# A helical minibinder against a Bacteroidota glyoxalase-family protein

The target was a Bacteroidota protein of the glyoxalase/bleomycin resistance protein/dioxygenase superfamily, possibly one domain of it.

Target sequence: MAFFISNNDIKLQTHKKNITLAYTNQYKFTMTLGALSISIAVKDIIASKQFYETLGFTVFGGQLEQNYLIMKNGNALIGLFQGMFDKNIITFNPGWDENANPLKDFDDVRSIQKQLKDNNISFITEADTTTKGPASFMILDPDGNQILVDQHV

Starting binder, 63 residues: MIEKLEKIYQELLKEFREYRKQYKESKDEEDRKELKELLSEYKMMMAQVTSAILYLEAEEKRQ

The predicted pose of the binder on its target:
Amino acid sequence: MAFFISNNDIKLQTHKKNITLAYTNQYKFTMTLGALSISIAVKDIIASKQFYETLGFTVFGGQLEQNYLIMKNGNALIGLFQGMFDKNIITFNPGWDENANPLKDFDDVRSIQKQLKDNNISFITEADTTTKGPASFMILDPDGNQILVDQHV
Amino acid sequence: MIEKLEKIYQELLKEFREYRKQYKESKDEEDRKELKELLSEYKMMMAQVTSAILYLEAEEKRQ
């Protein structure tokens, strides 16, 4: 929807340009983690399914009789897992977009691992630095939330 | 529990391989588009199952 041309429009256009420049510079100098997904520990998968459907998620995969469902809303992907673990899992997939399509340029999991080690991040598991392609590592954030970086390419 | 998840993963991988074979053999553009989307869906499902496996394996090592 177009705004009327005014002094506020000129200021808004200048503001958008400055935001774009800052975002572009951050993108150039920051690591990229790839696609994000969350695996949720649930107690009652039927109740959870109904809840996330109310939030506009639809069943994307999985089987209720196997106690897991994968649900999607646009680019948001969540997994519901009943009775398999008791903490949620945040997963990033280097080299994948949100639909598991390979990215041409991405930060390899081992390069991400090195940057985190250089910043004194402690690791639960580590990627094998002698290999190429698929590998993973797991870390904790300051609150003990599990973060998995899992490269499939 | 890891064994259960590994069975689920192997079932998904078997189905993925069957659809990938159909994709490689198909010459119909609409069929290929649907198969490519299905293959992406299987990758995402397998990745979710893999995340659960890797989490549980890490939990076992900390025990």
């Amino acid at each position: 929807m177009a705004f009327f041309i005014s002094n506020n429009d000129i200021k808004l256009q200048t503001h958008k340009k400055n935001i774009t420049l800052a975002y572009t510079n951050q993108y150039k100098f920051t690591m990229t983690l790839g696609a994000l997904s969350i695996s949720i520990a649930v107690k009652d998968i039927i109740a959870s399914k109904q809840f996330y459907e109310t939030l506009g998620f639809t069943v994307f995969g999985g089987q209720l009789e196997q106690n897991y469902l994968i649900m999607k809303n646009g680019n948001a992907l969540i997994g519901l897992f009943q009775g398999m673990f008791d903490k949620n899992i945040i997963t990033f997939n280097p080299g994948w977009d949100e639909n598991a399509n390979p990215l041409k340029d991405f930060d390899d999991v081992r390069s991400i691992q090195k940057q985190l080690k250089d910043n004194n991040i402690s690791f639960i598991t580590e990627a094998d630095t002698t290999t190429k392609g698929p590998a993973s590592f797991m870390i904790l954030d300051p609150d003990g939330n599990q973060i998995l970086v899992d490269q499939h390419v | 529990m890891i064994e259960k998840l590994e069975k689920i993963y192997q079932e998904l991988l078997k189905e993925f391989r069957e659809y990938r074979k159909q994709y490689k053999e198909s010459k119909d553009e609409e069929d290929r588009k649907e198969l490519k989307e299905l293959l992406s869906e299987y990758k995402m499902m397998m990745a979710q199952v893999t995340s659960a496996i890797l989490y549980l394996e890490a939990e076992e090592k900390r025990q």

The site lay mostly on the target's strands, where F60, Y68, I70, F81, I89, M138 and L148 offered hydrophobic surface, bordered by loops carrying M84, F85, W96, N99 and H152. The binder's second helix made most of the contacts, while its N-terminus and first helix reached the target's Q66, Y68 and M84.

All structures and binding outcomes here came from computational prediction, and none was measured experimentally. A script chose swaps in the binder, and each design was built on and compared with the best design so far.

## Design 1: R62Y

R62, near the binder's C-terminus, rested against the target's I124. With tyrosine there, predicted affinity was essentially unchanged. Y62 met the same residue, suggesting that a ring served about as well as arginine's hydrocarbon stem. The starting design stayed in place.

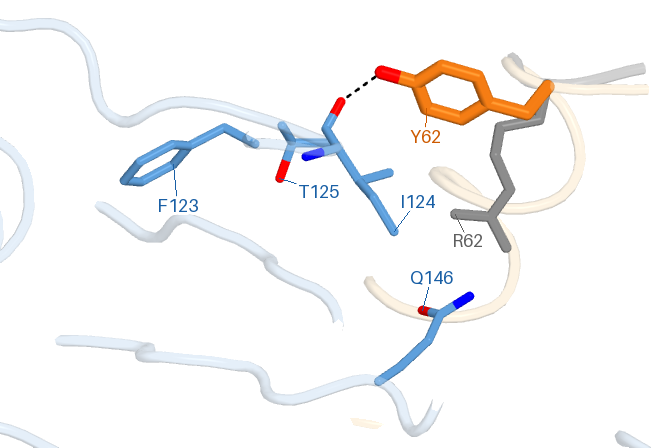
R62Y, with the old side chain gray, the new one orange, and the target's F123, I124, T125 and Q146 blue. Each close-up shows one of several predicted models, with close polar atoms joined by dashes; only those that persist from model to model count as bonds in the text.

## Design 2: Q48V

Q48, on the binder's second helix, hydrogen-bonded to the target's S39 and I38 backbone and lay against I70. Predicted binding was stronger with valine. V48 gave up the hydrogen bonds but touched the target's I70, L77 and F81, and the binder's S51 gained packing against target T91. A compact nonpolar group probably suited this hydrophobic patch better than an amide, which is costly to strip of water. This became the best design so far.

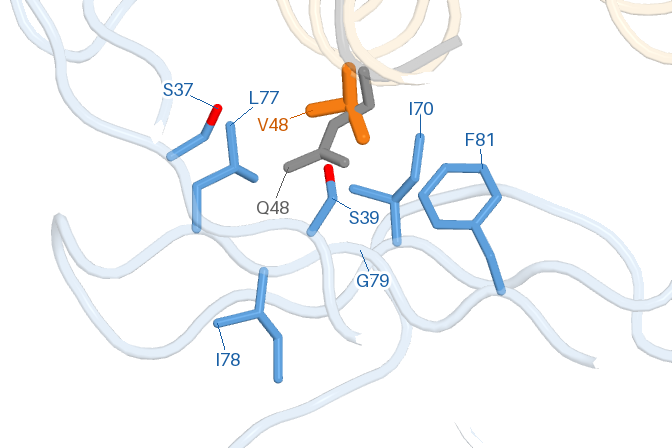
Q48V among the target's S37, S39, I70, L77 and F81.

## Design 3: V49F

The neighboring binder residue, V49, touched the target's Y68. Phenylalanine decreased predicted affinity. F49 reached the target's F81 as well as Y68, but the binder's K4 lost its hydrogen bond to the backbone of target Q66. The larger ring may have nudged the first helix out of position. V49 was retained.

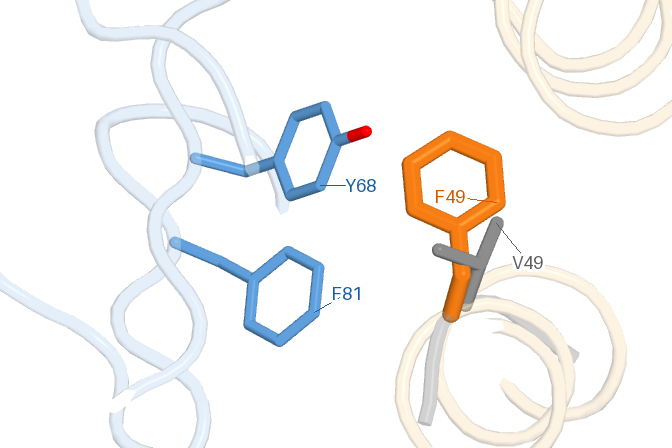
V49F beside the target's Y68 and F81.

## Design 4: K4L, I8V, S40Q

On the binder's first helix, K4 hydrogen-bonded to the target's Q66 backbone, and I8 touched Q66 and Y68. On the second, S40 hydrogen-bonded to the target's N99 backbone. Together, the swaps left predicted binding about level and were not kept.

L4 only grazed Q66, V8 retained just Y68, and Q40 bonded to target N101 instead. The binder's A58 also met target M138. These edge contacts seemed adaptable, although gains and losses could have canceled.

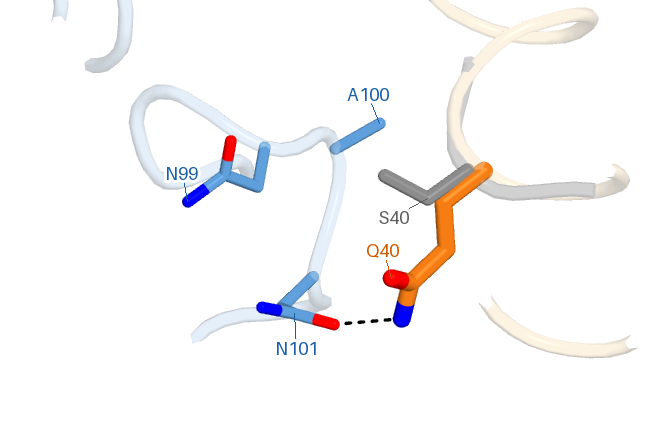
S40Q near the target's N99, A100 and N101.

## Design 5: S40Y, A47L, L56F

Three residues on the binder's second helix grew. S40 had bonded to the target's N99 backbone, A47 had nestled against W96 and H152, and L56 had brushed M84 and F85. Predicted binding was far weaker, and the swaps were dropped. The binder could not be placed reliably, so there were no trustworthy new contacts to read. Crowding was plausible, but no single swap could be blamed.

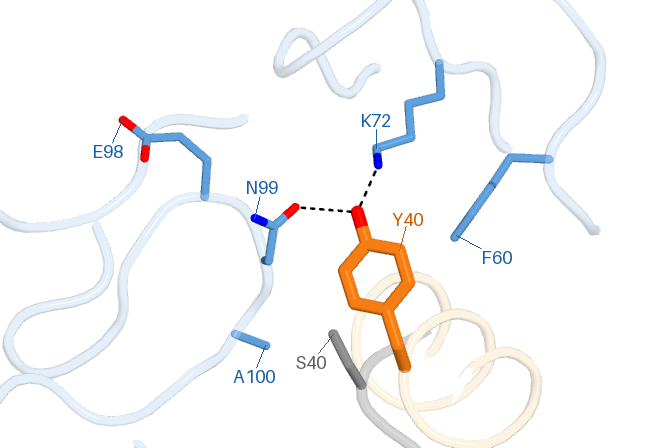
S40Y with the target's F60, K72, E98, N99 and A100.

## Design 6: M1G

The binder's first residue, M1, leaned on the target's M84. Removing its side chain made little difference to predicted affinity. G1 had no lasting contact with the target, which suggested that this terminal packing contributed little. The swap was not adopted.

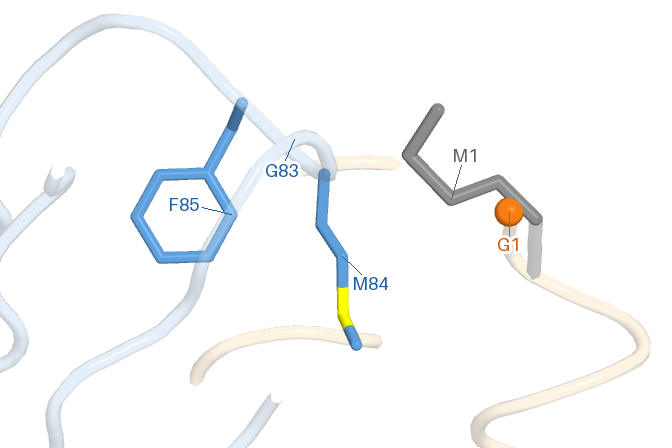
M1G by the target's G83, M84 and F85.

## Design 7: S40N

Asparagine replaced the binder's S40, the hydrogen-bond partner of the target's N99 backbone. Predicted binding held steady. N40 preserved that bond, added one to target N101 and touched A100. Polar contacts at the rim compete with water, which may explain why they brought no gain. Serine stayed.

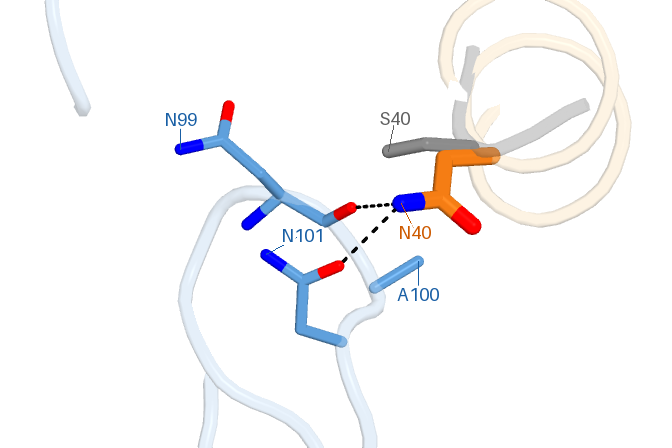
S40N alongside the target's N99, A100 and N101.

## Design 8: E29G, M44L, M45I

All three swaps fell on the binder's second helix. E29 had no regular target contact, M44 touched the target's F60, K72, L77 and N99, and M45 covered F60, G61 and I70. Predicted affinity stayed about the same, and the set was not kept.

G29 remained off the interface, L44 traded K72 for A100, and I45 kept methionine's partners. Branched hydrophobic side chains appeared able to cover much the same surface.

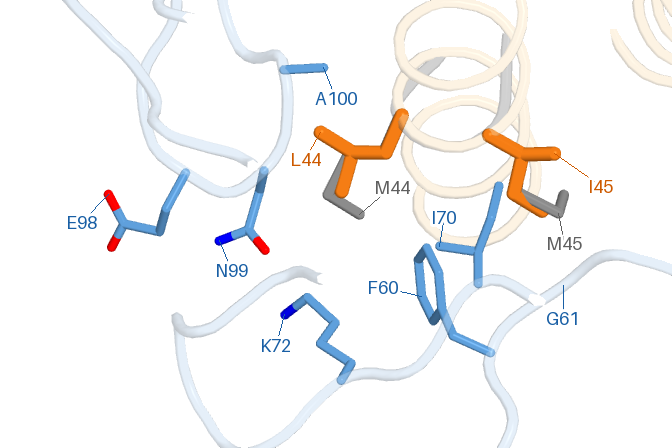
M44L and M45I near the target's F60, G61, I70, K72 and N99.

## Design 9: M1L

Leucine took the place of the binder's M1, which lay on the target's M84. There was no appreciable change in predicted binding. L1 made the same contact, as might be expected of a similarly sized nonpolar residue. Methionine remained.

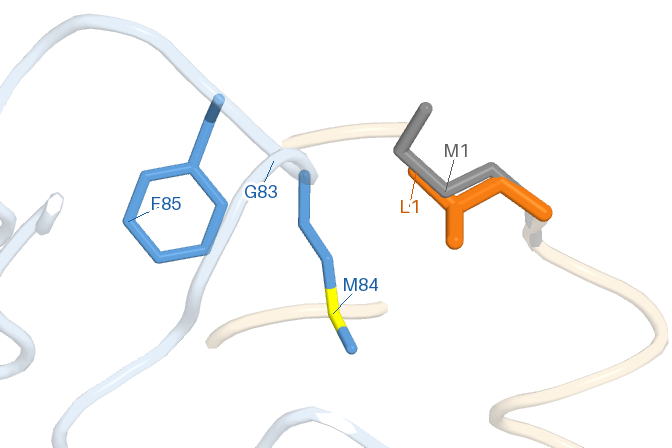
M1L next to the target's G83, M84 and F85.

## Design 10: M44L

This swap was now made alone, at the binder residue that touched the target's F60, K72, L77 and N99. Predicted affinity neither rose nor fell appreciably. L44 again lost K72 and picked up A100. Holding on to F60 and L77 was probably what made the two side chains interchangeable. The best design so far kept M44.

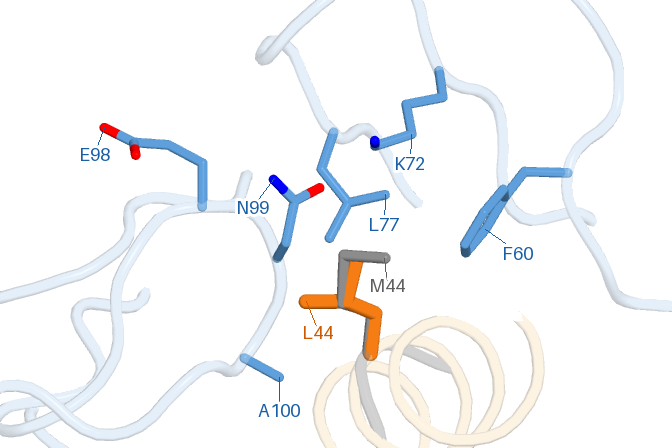
M44L amid the target's F60, K72, L77, N99 and A100.

## Design 11: T50V, A52Y, Y55F

Along the binder's second helix, T50 touched the target's H152, A52 touched F81, and Y55 lay against F85, I89, M138 and Q146. Predicted affinity decreased sharply, and the swaps were discarded.

V50 kept H152, F55 added K87 to tyrosine's partners, and Y52 spread across the target's S39, F81, M84, F85 and I89. The binder's A58 and E59 gained contacts, but its A47 lost target H152 and its L54 lost target D150. The bulky Y52 may have levered the helix away from that side, though the two lost hydroxyl groups could also have mattered.

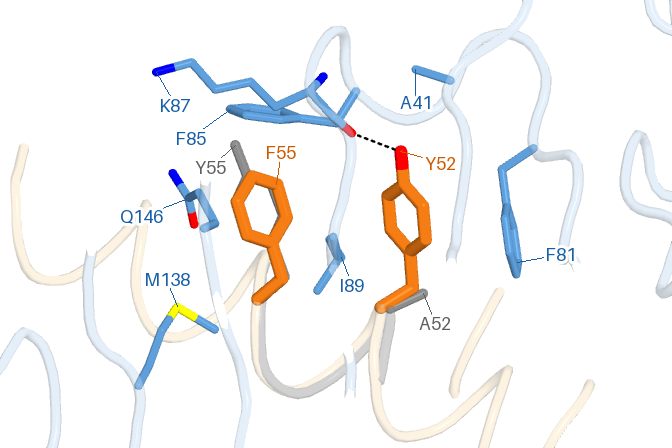
A52Y and Y55F with the target's F81, F85, I89, M138 and Q146.

## Design 12: K43V, V48Y, R62E

The binder's K43 lay on the target's W96 and A100, V48 on I70, L77 and F81, and R62 on I124. The combination gave much weaker predicted binding and was set aside.

V43 kept only W96, and E62 scarcely reached I124. Y48 extended to the target's S37, I78 and G79 and hydrogen-bonded to the L77 backbone. Tyrosine may have been too large for a space that suited valine, but the lost packing and positive charge at the other two positions were also possible causes.

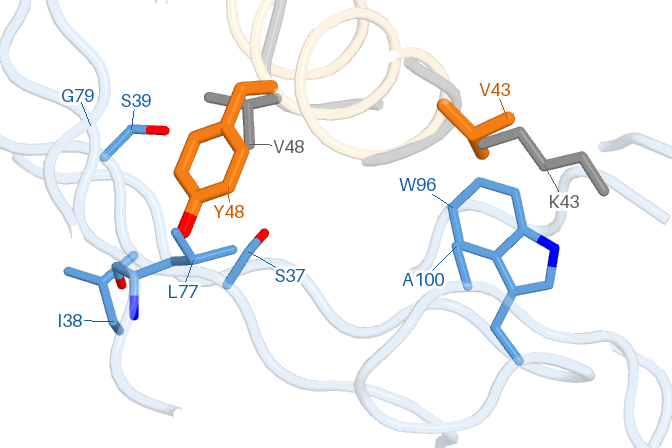
V48Y and K43V with the target's S37, S39, L77, W96 and A100.

## Design 13: M1F

An aromatic ring replaced the binder's M1, whose partner was the target's M84. Predicted binding was comparable to before. F1 touched target G83 as well as M84, yet like glycine and leucine it made little difference, probably because a chain end is loosely held. It was not carried forward.

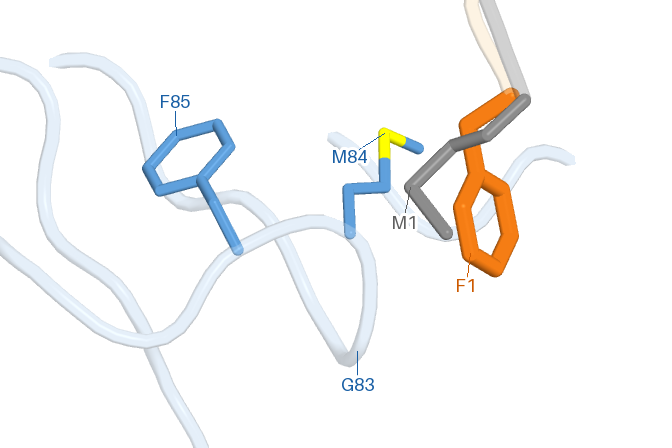
M1F at the target's G83, M84 and F85.

## Design 14: K4S

The binder's K4 lay along the target's Q66 and hydrogen-bonded to its backbone. Shortening it to serine left predicted affinity much as it was, and lysine stayed. S4 made no persistent target contact, while the binder's A58 met target M138. The Q66 bond thus looked dispensable, and its loss alone was unlikely to explain the V49F result.

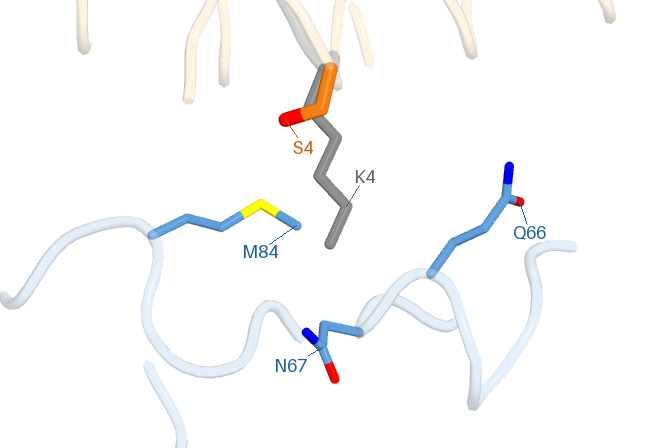
K4S near the target's Q66, N67 and M84.

## Design 15: A47F

The binder's A47 sat against the target's W96 and H152. Phenylalanine caused a large decrease in predicted affinity. F47 kept both partners and added A100. Farther along, the binder's A58 touched target M138 and its E59 hydrogen-bonded to target Q146.

These added contacts did not explain the decrease. The likeliest inference was that the helix needed a small residue here to sit properly, which also fitted the result of design 5, containing A47L. Alanine was retained.

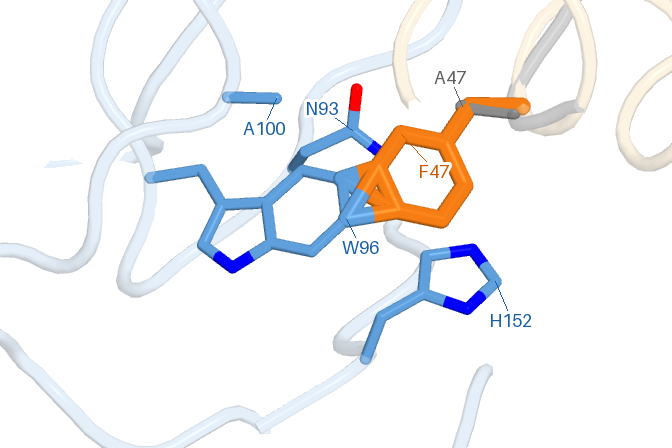
A47F among the target's N93, W96, A100 and H152.

## Design 16: K7A, E41R, M45I

K7, on the binder's first helix, had no stable target contact. On the second, E41 touched the target's F60, and M45 touched F60, G61 and I70. Predicted affinity increased, and all three swaps joined Q48V in the best design so far.

A7 stayed off the interface and I45 kept the same partners, while R41 both lay against F60 and hydrogen-bonded to its backbone. Arginine can donate to a backbone carbonyl, as glutamate normally cannot. That was a plausible source of the gain, but none of the three swaps was tried alone.

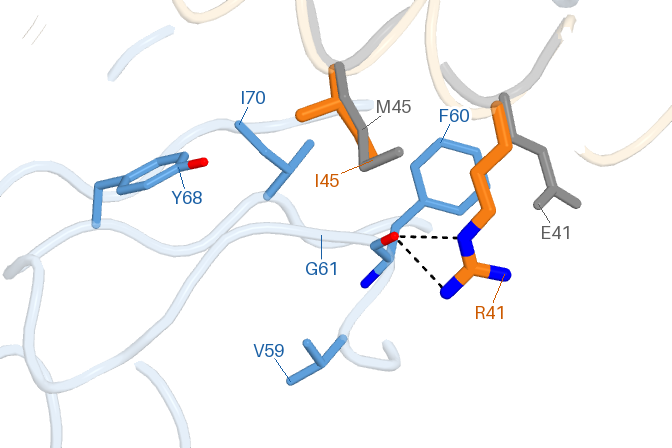
E41R and M45I by the target's V59, F60, G61, Y68 and I70.

## Design 17: S40N

In the updated binder, S40 still bonded to the target's N99 backbone. Asparagine produced no clear shift in predicted binding. N40 kept that bond and again reached target A100 and N101, so the nearby R41 apparently made these rim contacts no more valuable. The swap was left out.

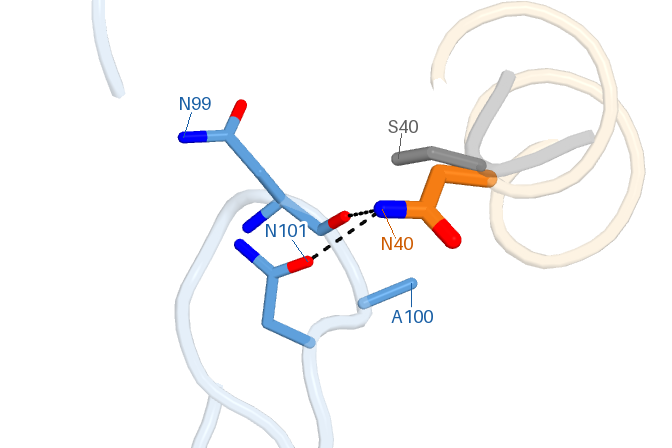
S40N facing the target's N99, A100 and N101.

## Design 18: D31S, S40N, M44L

The binder's D31 had no consistent target contact, S40 bonded to the target's N99 backbone, and M44 touched F60, K72, L77 and N99. Predicted affinity was similar after the swaps, and none was kept.

S31 stayed clear of the target, and N40 added A100 and N101. L44 lost K72 but gained W96, E98 and A100. Broader contact with this target loop seemed to offer little.

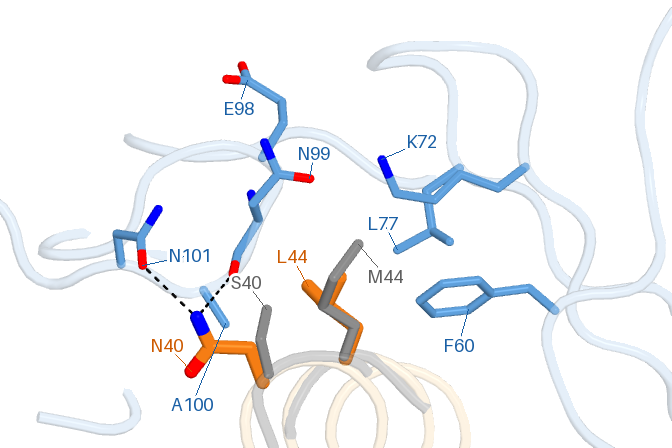
M44L and S40N with the target's F60, K72, L77 and E98 through N101.

## Design 19: M1G, S40N, M44L

These swaps replaced the binder residues touching the target's M84 (M1), the N99 backbone (S40), and F60, K72, L77 and N99 (M44). Predicted binding remained about the same, so the best design so far stood.

G1 lost contact, N40 added A100 and N101, and L44 exchanged K72 for E98 and A100. The binder's K4, L5 and A52 picked up the target's M84, F81 and F85, respectively. Swaps that had each been neutral showed no sign of reinforcing one another.

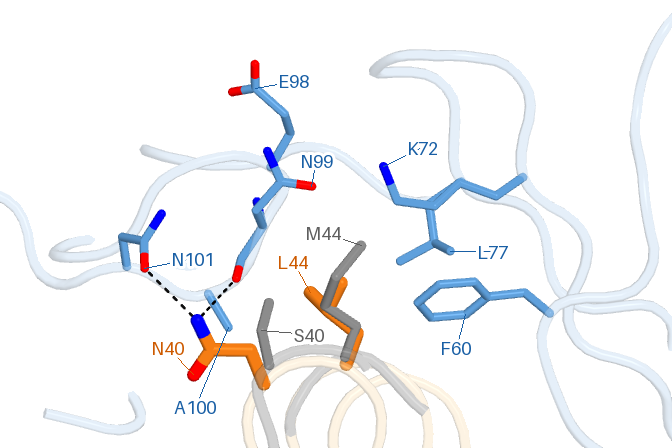
M44L and S40N around the target's F60, L77, E98, N99, A100 and N101.

## The resulting binder

Design 16 was best overall, carrying K7A, E41R, M45I and Q48V. Its predicted binding was far stronger than the starting design's, and its interface was modelled with confidence.

Final sequence: MIEKLEAIYQELLKEFREYRKQYKESKDEEDRKELKELLSRYKMIMAVVTSAILYLEAEEKRQ

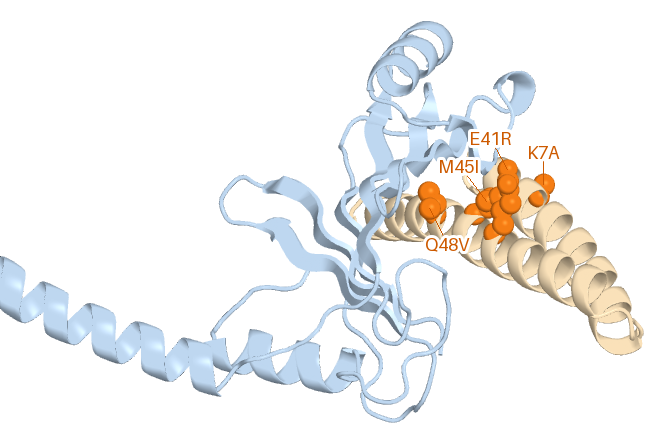
The final complex, with the target pale blue, the binder pale orange, and side chains that differ from the start as orange spheres.

## What the predictions favor

The predictions favored a closely seated second helix with compact hydrophobic residues at its center. The clearest preference was for valine at binder position 48, against the target's I70, L77 and F81. Methionine or leucine at binder position 44 and isoleucine at 45 covered the target's F60 patch. Arginine at binder position 41 bonded to that residue's backbone, although its benefit was seen only together with K7A and M45I.

Farther along, the binder's S51 bonded to target T91, L54 met L148 and D150, and Y55 lay on F85, I89, M138 and Q146. These contacts persisted in the final design, but their individual worth was untested. Binder positions 1, 4, 40 and 62 tolerated alternatives without predicted gain.

The main thing to avoid was bulk in the middle of the interface. The predictions favored alanine at binder position 47 and valine at 49 over phenylalanine. Tyrosine at 48 or 52 was also suspect, though each appeared only in combination. Larger side chains often touched more of the target while predicted binding weakened, so fit appeared to matter more than reach.